The binder covers a surface of bacteriophage lambda head decoration protein D, from Comamonadaceae, where valine-rich strands meet loops of glycine, alanine and a few polar or charged residues. The binder is a nanobody of 113 residues. All structures and outcomes here are computed predictions, plausible but untested by experiment.

Target sequence: MSTWRIGPEVAFAQLEATIARADAGSGRARVRLHTTARPTTIAGAAGGTPQAEIVLAKPCASIVNGALVWHAEDAGGALVMVAGVPRWGVWIGASGIVVSEGSVTDADHVGDFRVVGGTTPEGDDSPLLLAGGLVVLAASALT

Starting binder: DVQLQASGGGSVQAGGSLRLSCVASQNISDFIFMGWYRQVPGSQRERVALIAGRNKNYAGSVEGRFTISRDNAKNSIYLQMNNLKPEDSAVYYCRAEFARPYWGQGTQVTVSS

A model of the two together, with the target as the first chain:
């Protein structure tokens, strides 16, 4: 297991490069939300039917005051296709590569992906999203 | 820096109505979402209603009674509160978020039996 720690200027530059790589290709980057169990490998994160797909513009995100601000192609929200509480999300690049996967919470908690679109059940950190509803991706904290 | 000014609180009897307003110092289309939270002394601030894109979301305890709305021309969001109950008494805060949350000063709502 690596014990390297990255200095803040280098971490920032790596995020800039990550965004550039995510945007490389003719398609659009996107964040997919899933209600299923979180995958055990990053390669497995590309599979499965997503609950929702937030298509991103180019650039797909910006870094603002240490936060990753997503640039959804439709600021009005993305369609929720499957009802349920999202458990994980995955950032897919324009070329179809998996950029990263992470946890999902509502905007009042600190998940890797933070979403607005439903009501969080008692005892949960992530909202119940309804099929036919809309979901919006809030900024992600960088750690 | 973003400034949010909340107003419209006051005292009302149960069953009454109030309308809260929140005016932002910049174009509200710049925010990912805006909304209303409330806090009773000694408790955590709780979400009441959010507006994000075309989506409006409400706490279960207020659904059907409260309506959030947005007027981009006035850089404002509103909370129409109908059929108010004593448990709705709280300080109500406006929130806006782009890269981080911004909070307005609260406006007190007091609902008497």
């Amino acid at each position: 297991m690596s014990t390297w720690r990255i200095g803040p200027e280098v971490a920032f530059a790596q995020l800039e490069a990550t965004i550039a790589r995510a945007d490389a290709g003719s398609g659009r980057a996107r964040v997919r939300l899933h209600t299923t169990a979180r995958p055990t490998t990053i390669a497995g994160a590309a599979g499965g039917t997503p609950q929702a797909e937030i298509v991103l513009a180019k650039p797909c995100a910006s870094i603002v005051n240490g936060a990753l601000v997503w640039h959804a192609e439709d600021a009005g929200g993305a369609l929720v296709m499957v009802a349920g509480v999202p458990r994980w999300g995955v950032w897919i690049g324009a070329s179809g590569i998996v950029v990263s996967e992470g946890s999902v919470t509502d905007a009042d908690h600190v998940g890797d992906f933070r979403v607005v679109g439903g009501t969080t059940p008692e005892g949960d950190d992530s909202p119940l999203l309804l099929a036919g509803g809309l979901v919006v991706l809030a900024a992600s904290a960088l750690t | 820096d973003v400034q949010l000014q909340a107003s419209g609180g006051g005292s009302v009897q149960a069953g009454g109505s109030l309308r809260l307003s929140c005016v932002a110092s910049q174009n509200i289309s710049d925010f990912i979402f805006m909304g209303w939270y409330r806090q009773v002394p000694g408790s955590q601030r709780e979400r009441v209603a959010l507006i994000a894109g075309r989506n409006k979301n409400y706490a279960g305890s207020v659904e059907g009674r409260f309506t959030i709305s947005r007027d981009n021309a006035k850089n404002s969001i509103y909370l129409q509160m109908n059929n108010l109950k004593p448990e709705d008494s709280a300080v109500y805060y406006c929130r806006a978020e782009f890269a981080r949350p911004y909070w307005g000063q609260g406006t007190q709502v007091t609902v008497s039996s």

Each design is made from, and compared with, the best one so far, called the parent.

Problem. What would you expect if F98W were applied to the binder?

Solution. Expect much weaker binding. In CDR3, Phe98 rests against the target's Val64 and Val69, whereas tryptophan reaches only Val64. Its larger ring system probably fits this hydrophobic patch less well. The parent stays.

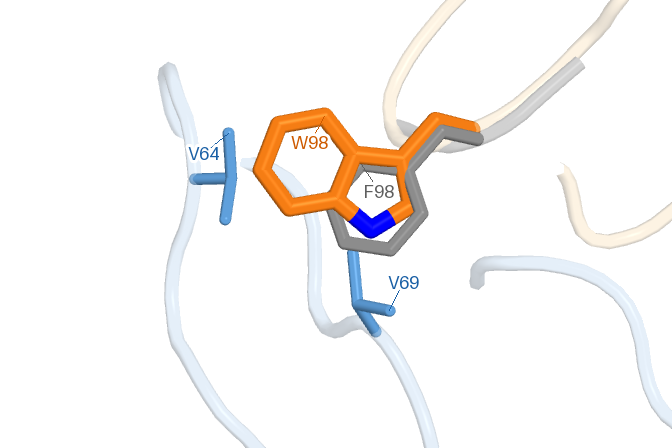
F98W near target Val64 and Val69, with the old side chain gray, the new one orange and target residues blue. Dashes in these pictures mark polar contacts in a single prediction; the text follows the consensus of the predictions, so the two can differ.

Problem. Is N57I likely to make the binder stickier?

Solution. Yes, it is predicted to be stickier. Asn57, in CDR2, touches target Gly117, and isoleucine extends that contact to Val116 and Gly118. A branched nonpolar side chain seems to cover this stretch better, although binder Leu50 loses touch with Val116. This design becomes the parent.

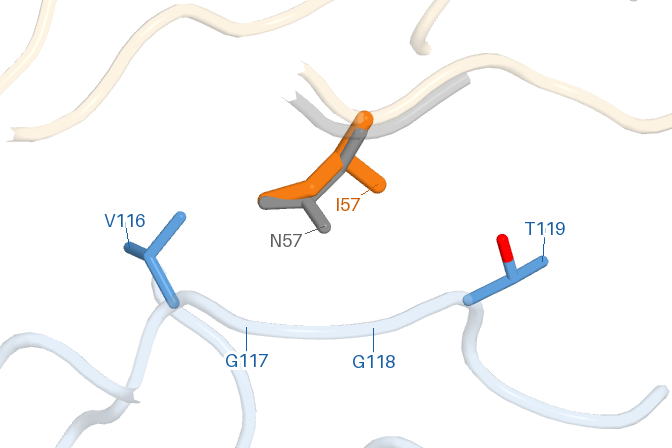
N57I beside target Val116, Gly117, Gly118 and Thr119.

Problem. Does E97V compromise binding?

Solution. Yes, predicted binding is severely compromised. Glu97, in CDR3, forms a salt bridge with target Arg114, which valine cannot do. The variant cannot be placed reliably on the target, so blaming the lost charge pair is an inference. Glu97 stays.

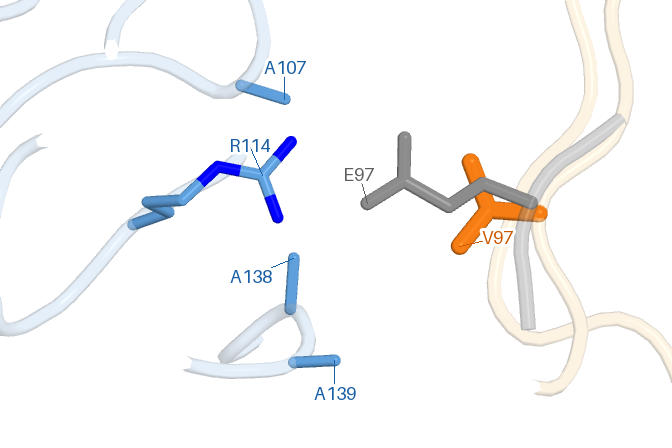
E97V laid onto the parent's pose, near target Ala107, Arg114, Ala138 and Ala139.

Problem. How would you summarise the binding consequence of F33M?

Solution. Greatly reduced binding is predicted. Phe33, in CDR1, lies against target Ala107 and Val116, and methionine keeps only Val116. In this parent, a flexible chain may fill the space less well than the ring. The substitution is dropped.

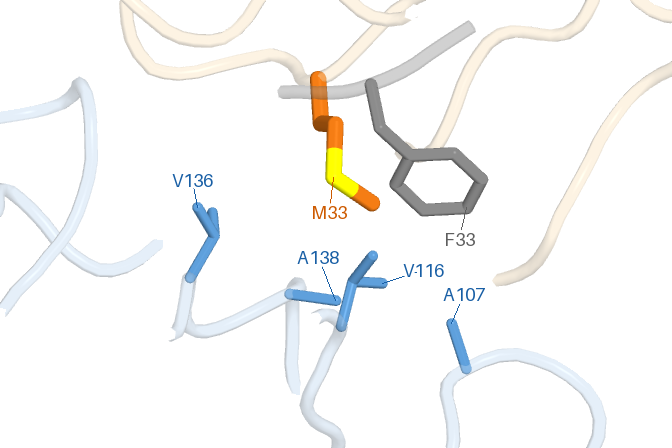
F33M with target Ala107, Val116, Val136 and Ala138.

Problem. What would you expect from N55I?

Solution. Expect stronger binding. Asn55, in CDR2, touches target Leu134 and hydrogen-bonds to its backbone. Isoleucine gives up that bond but nestles against Gly117, Leu134, Val135 and Val136. Broader packing on this nonpolar strand apparently outweighs the polar contact. N55I joins N57I in the parent.

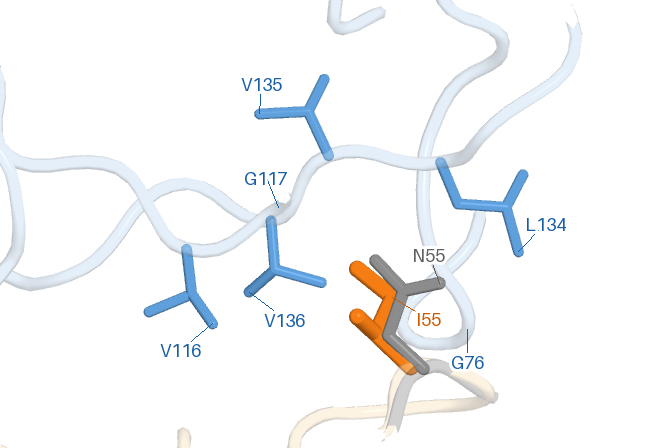
N55I among target Gly117, Leu134, Val135 and Val136.

Problem. Is F33I likely to make the binder stickier?

Solution. No, it is predicted to be far less sticky. Isoleucine keeps target Val116 and Ala138 but loses Ala107. Elsewhere, binder Ile32, Tyr37 and Ile57 lose packing against target Ala138, Asp108 and Gly117, respectively. Binder Gln26 gains a hydrogen bond to target Asn65, and binder Phe31 meets target His71 and Ala72. The interface seems to shift at a net cost in this background, and the parent stays.

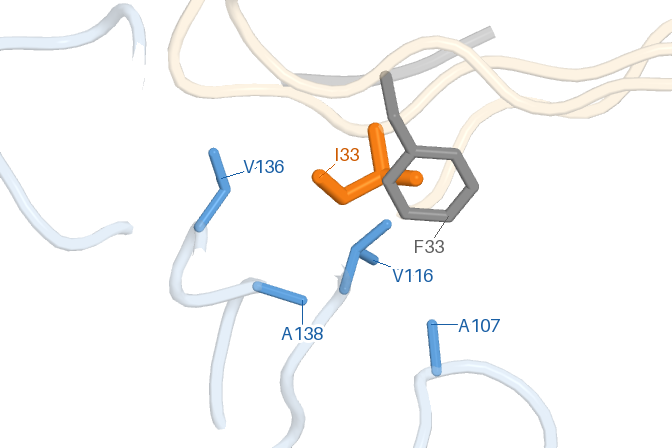
F33I with target Ala107, Val116, Val136 and Ala138.

Problem. Does F33Y/I55F/R95L/F98M compromise binding?

Solution. Yes, modelled binding suffers badly, and no dependable bound arrangement emerges. In the parent's CDR3, Arg95 forms a salt bridge with target Asp108 and a hydrogen bond to the backbone of Ala107, despite lying near the target's like-charged Arg114. A leucine side chain can make neither bond. The other substitutions all alter packing residues, however, so none can be singled out. All are dropped.

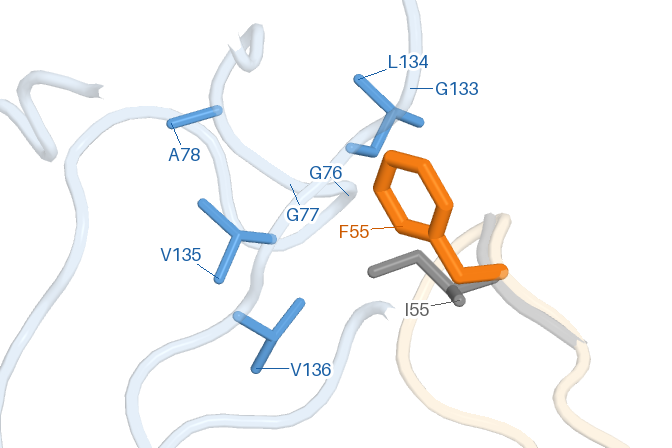
I55F laid onto the parent's pose, near target Gly76, Leu134, Val135 and Val136.

Problem. What is the binding consequence of I55K?

Solution. Reduced binding is predicted. Lysine keeps target Gly117 but loses Leu134, Val135 and Val136. Its charged tip is probably a poor match for that hydrophobic strand, and Ile55 stays.

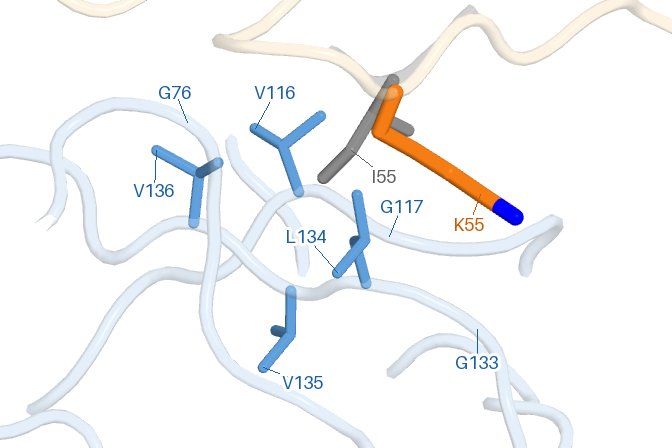
I55K near target Gly117, Leu134, Val135 and Val136.

Problem. What would you expect if the binder carried G53Y/I55L/I57L/R95Y?

Solution. Expect much weaker binding. The variant's position on the target is too uncertain for contacts to explain the result. Tyrosine adds bulk where binder Gly53 grazes target Ala75 and Gly76, the leucines reshape CDR2's packing surface, and R95Y removes the charge paired with target Asp108. Any of these could contribute, and none is kept.

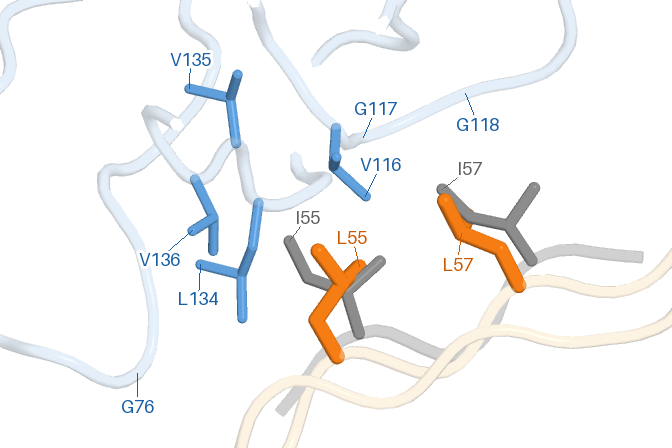
I55L/I57L with target Val116, Gly117, Gly118, Leu134 and Val136.

Problem. Is I32L/I55N/K56I/F98S likely to make the binder stickier?

Solution. No, it is expected to be far less sticky. Binder Leu32 keeps target Ala138 and adds Ala139, while position 56 makes no lasting contact before or after. Binder Asn55 regains its backbone bond to target Leu134 but forfeits isoleucine's wider packing. Binder Ser98 loses target Val64 and only brushes Val69 and Ala139. Lost hydrophobic coverage is a plausible cause, though only the asparagine has been compared separately. The parent stays.

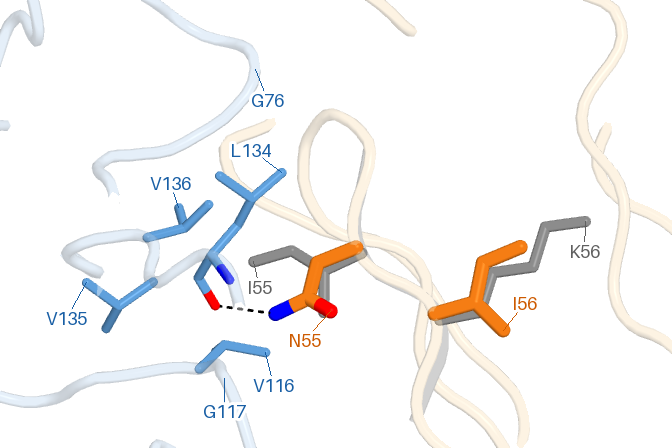
I55N/K56I with target Gly117, Leu134, Val135 and Val136.

Problem. Does A52L compromise binding?

Solution. Yes, the predicted loss is large. Ala52, in CDR2, tucks its methyl group against target Val116 and Val136. Leucine may be too big for that space, though the variant yields no trustworthy complex to check this against. Ala52 stays.

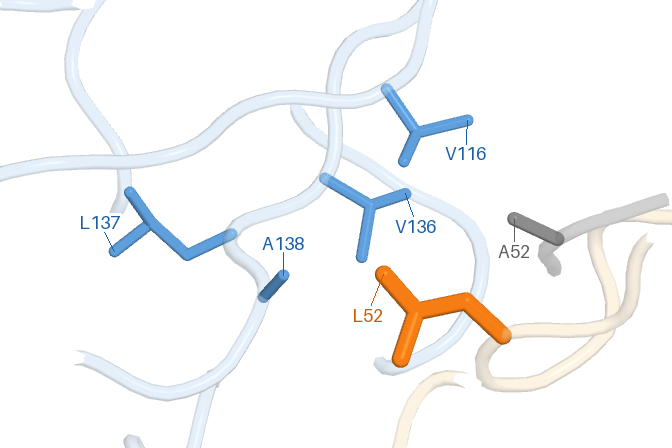
A52L beside target Val116, Val136, Leu137 and Ala138.

Problem. How would you summarise the effect of D30R on binding?

Solution. Predicted binding is essentially unaltered. Neither aspartate nor arginine at this CDR1 position holds a contact with the target, which probably explains why reversing the charge matters so little. The parent is retained.

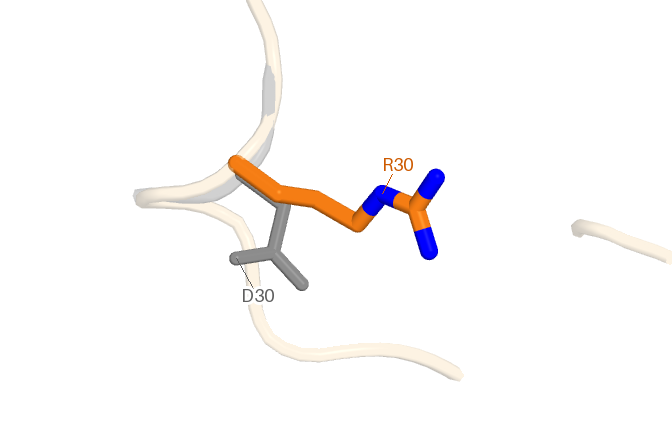
D30R, with no target residue close enough to be drawn.

Problem. What would you expect from I55R?

Solution. Expect weaker binding. Arginine hydrogen-bonds to the backbone of target Gly117 and still touches Leu134, but loses Val135 and Val136. As with asparagine, a polar bond does not appear to repay the missing nonpolar contact. Ile55 stays.

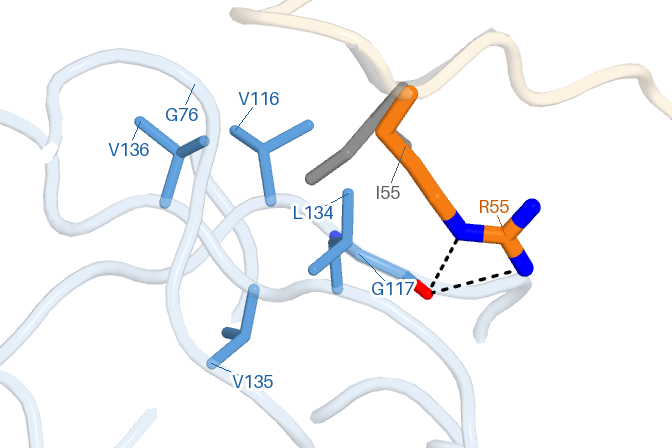
I55R near target Gly117, Leu134, Val135 and Val136.

Problem. Is G53Y/I55R/F98S/A99S likely to make the binder stickier?

Solution. No, it is modelled as far less sticky. Binder Tyr53 leans on target Gly76, and binder Ser99 keeps target Val64 while adding a hydrogen bond to Asn65. But binder Arg55 trades isoleucine's packing for a bond to the target's Gly117 backbone, and binder Ser98 leaves target Val64 and Val69, merely skimming Ala139.

Neighbours suffer too. Binder Ala52 loses target Val116, and binder Arg54 loses its salt bridge to target Asp74 and its backbone hydrogen bond with Gly76. Together the losses seem to outweigh the gains, and the design is dropped.

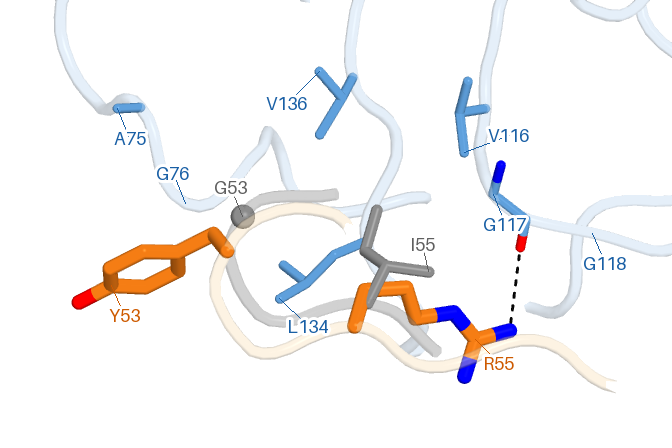
G53Y/I55R with target Ala75, Gly76, Gly117 and Leu134.

Problem. Does S29E/F33I/K56T/F98Y compromise binding?

Solution. It does not; it is predicted to strengthen it. Binder Tyr98 keeps an aromatic ring against target Val64 and Val69, while binder positions 29 and 56 still make no stable contact. Binder Ile33 holds target Val116 but loses Ala107 and Ala138. Binder Ile55 gains target Val116 as binder Ile57 releases it, and binder Ile32 loses target Ala138.

These contacts do not explain the improvement. F33I alone is strongly unfavorable, so its effect apparently depends on the accompanying substitutions, and no single one can take the credit. All four are carried forward.

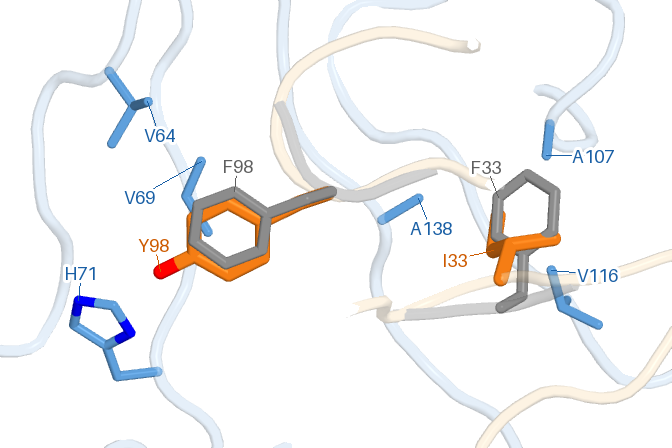
F33I/F98Y with target Val64, Val69, Ala107, Val116 and Ala138.

The best design overall is S29E/F33I/N55I/K56T/N57I/F98Y. It has a confidently modelled interface and is predicted to bind far better than the starting binder.

Final binder: DVQLQASGGGSVQAGGSLRLSCVASQNIEDFIIMGWYRQVPGSQRERVALIAGRITIYAGSVEGRFTISRDNAKNSIYLQMNNLKPEDSAVYYCRAEYARPYWGQGTQVTVSS

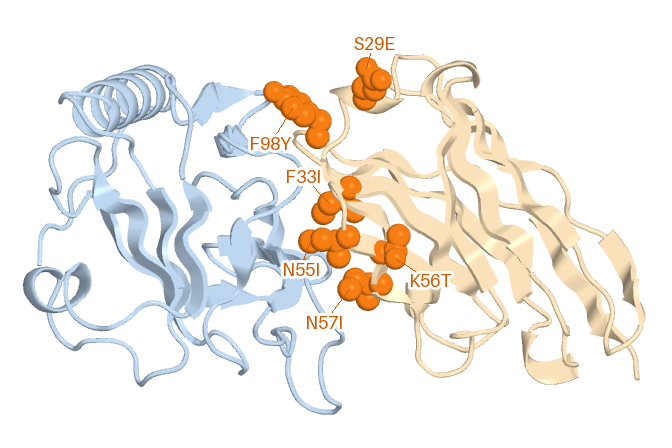
The final complex, with the target pale blue, the binder pale orange and side chains that differ from the start as orange spheres.

Against this target, the predictions favor a nonpolar CDR2 face: isoleucine at binder position 55 against target Leu134 to Val136, isoleucine at 57 over target Gly117 and Gly118, and a small alanine at 52 against target Val116 and Val136. Binder position 98 suits phenylalanine or tyrosine spanning target Val64 and Val69. Binder position 33 covers target Val116, with phenylalanine preferred in single comparisons and isoleucine succeeding only in combination.

Around this packing, the favored design pairs binder Arg54 with target Asp74 and binder Glu97 with target Arg114, while the binder's Tyr37, Arg47 and Arg95 engage target Asp108. Of these, only Glu97 is tested alone. The predictions argue for keeping this polar network and for avoiding polar or charged side chains at binder position 55, extra bulk at 52, and tryptophan or, less certainly, serine at 98.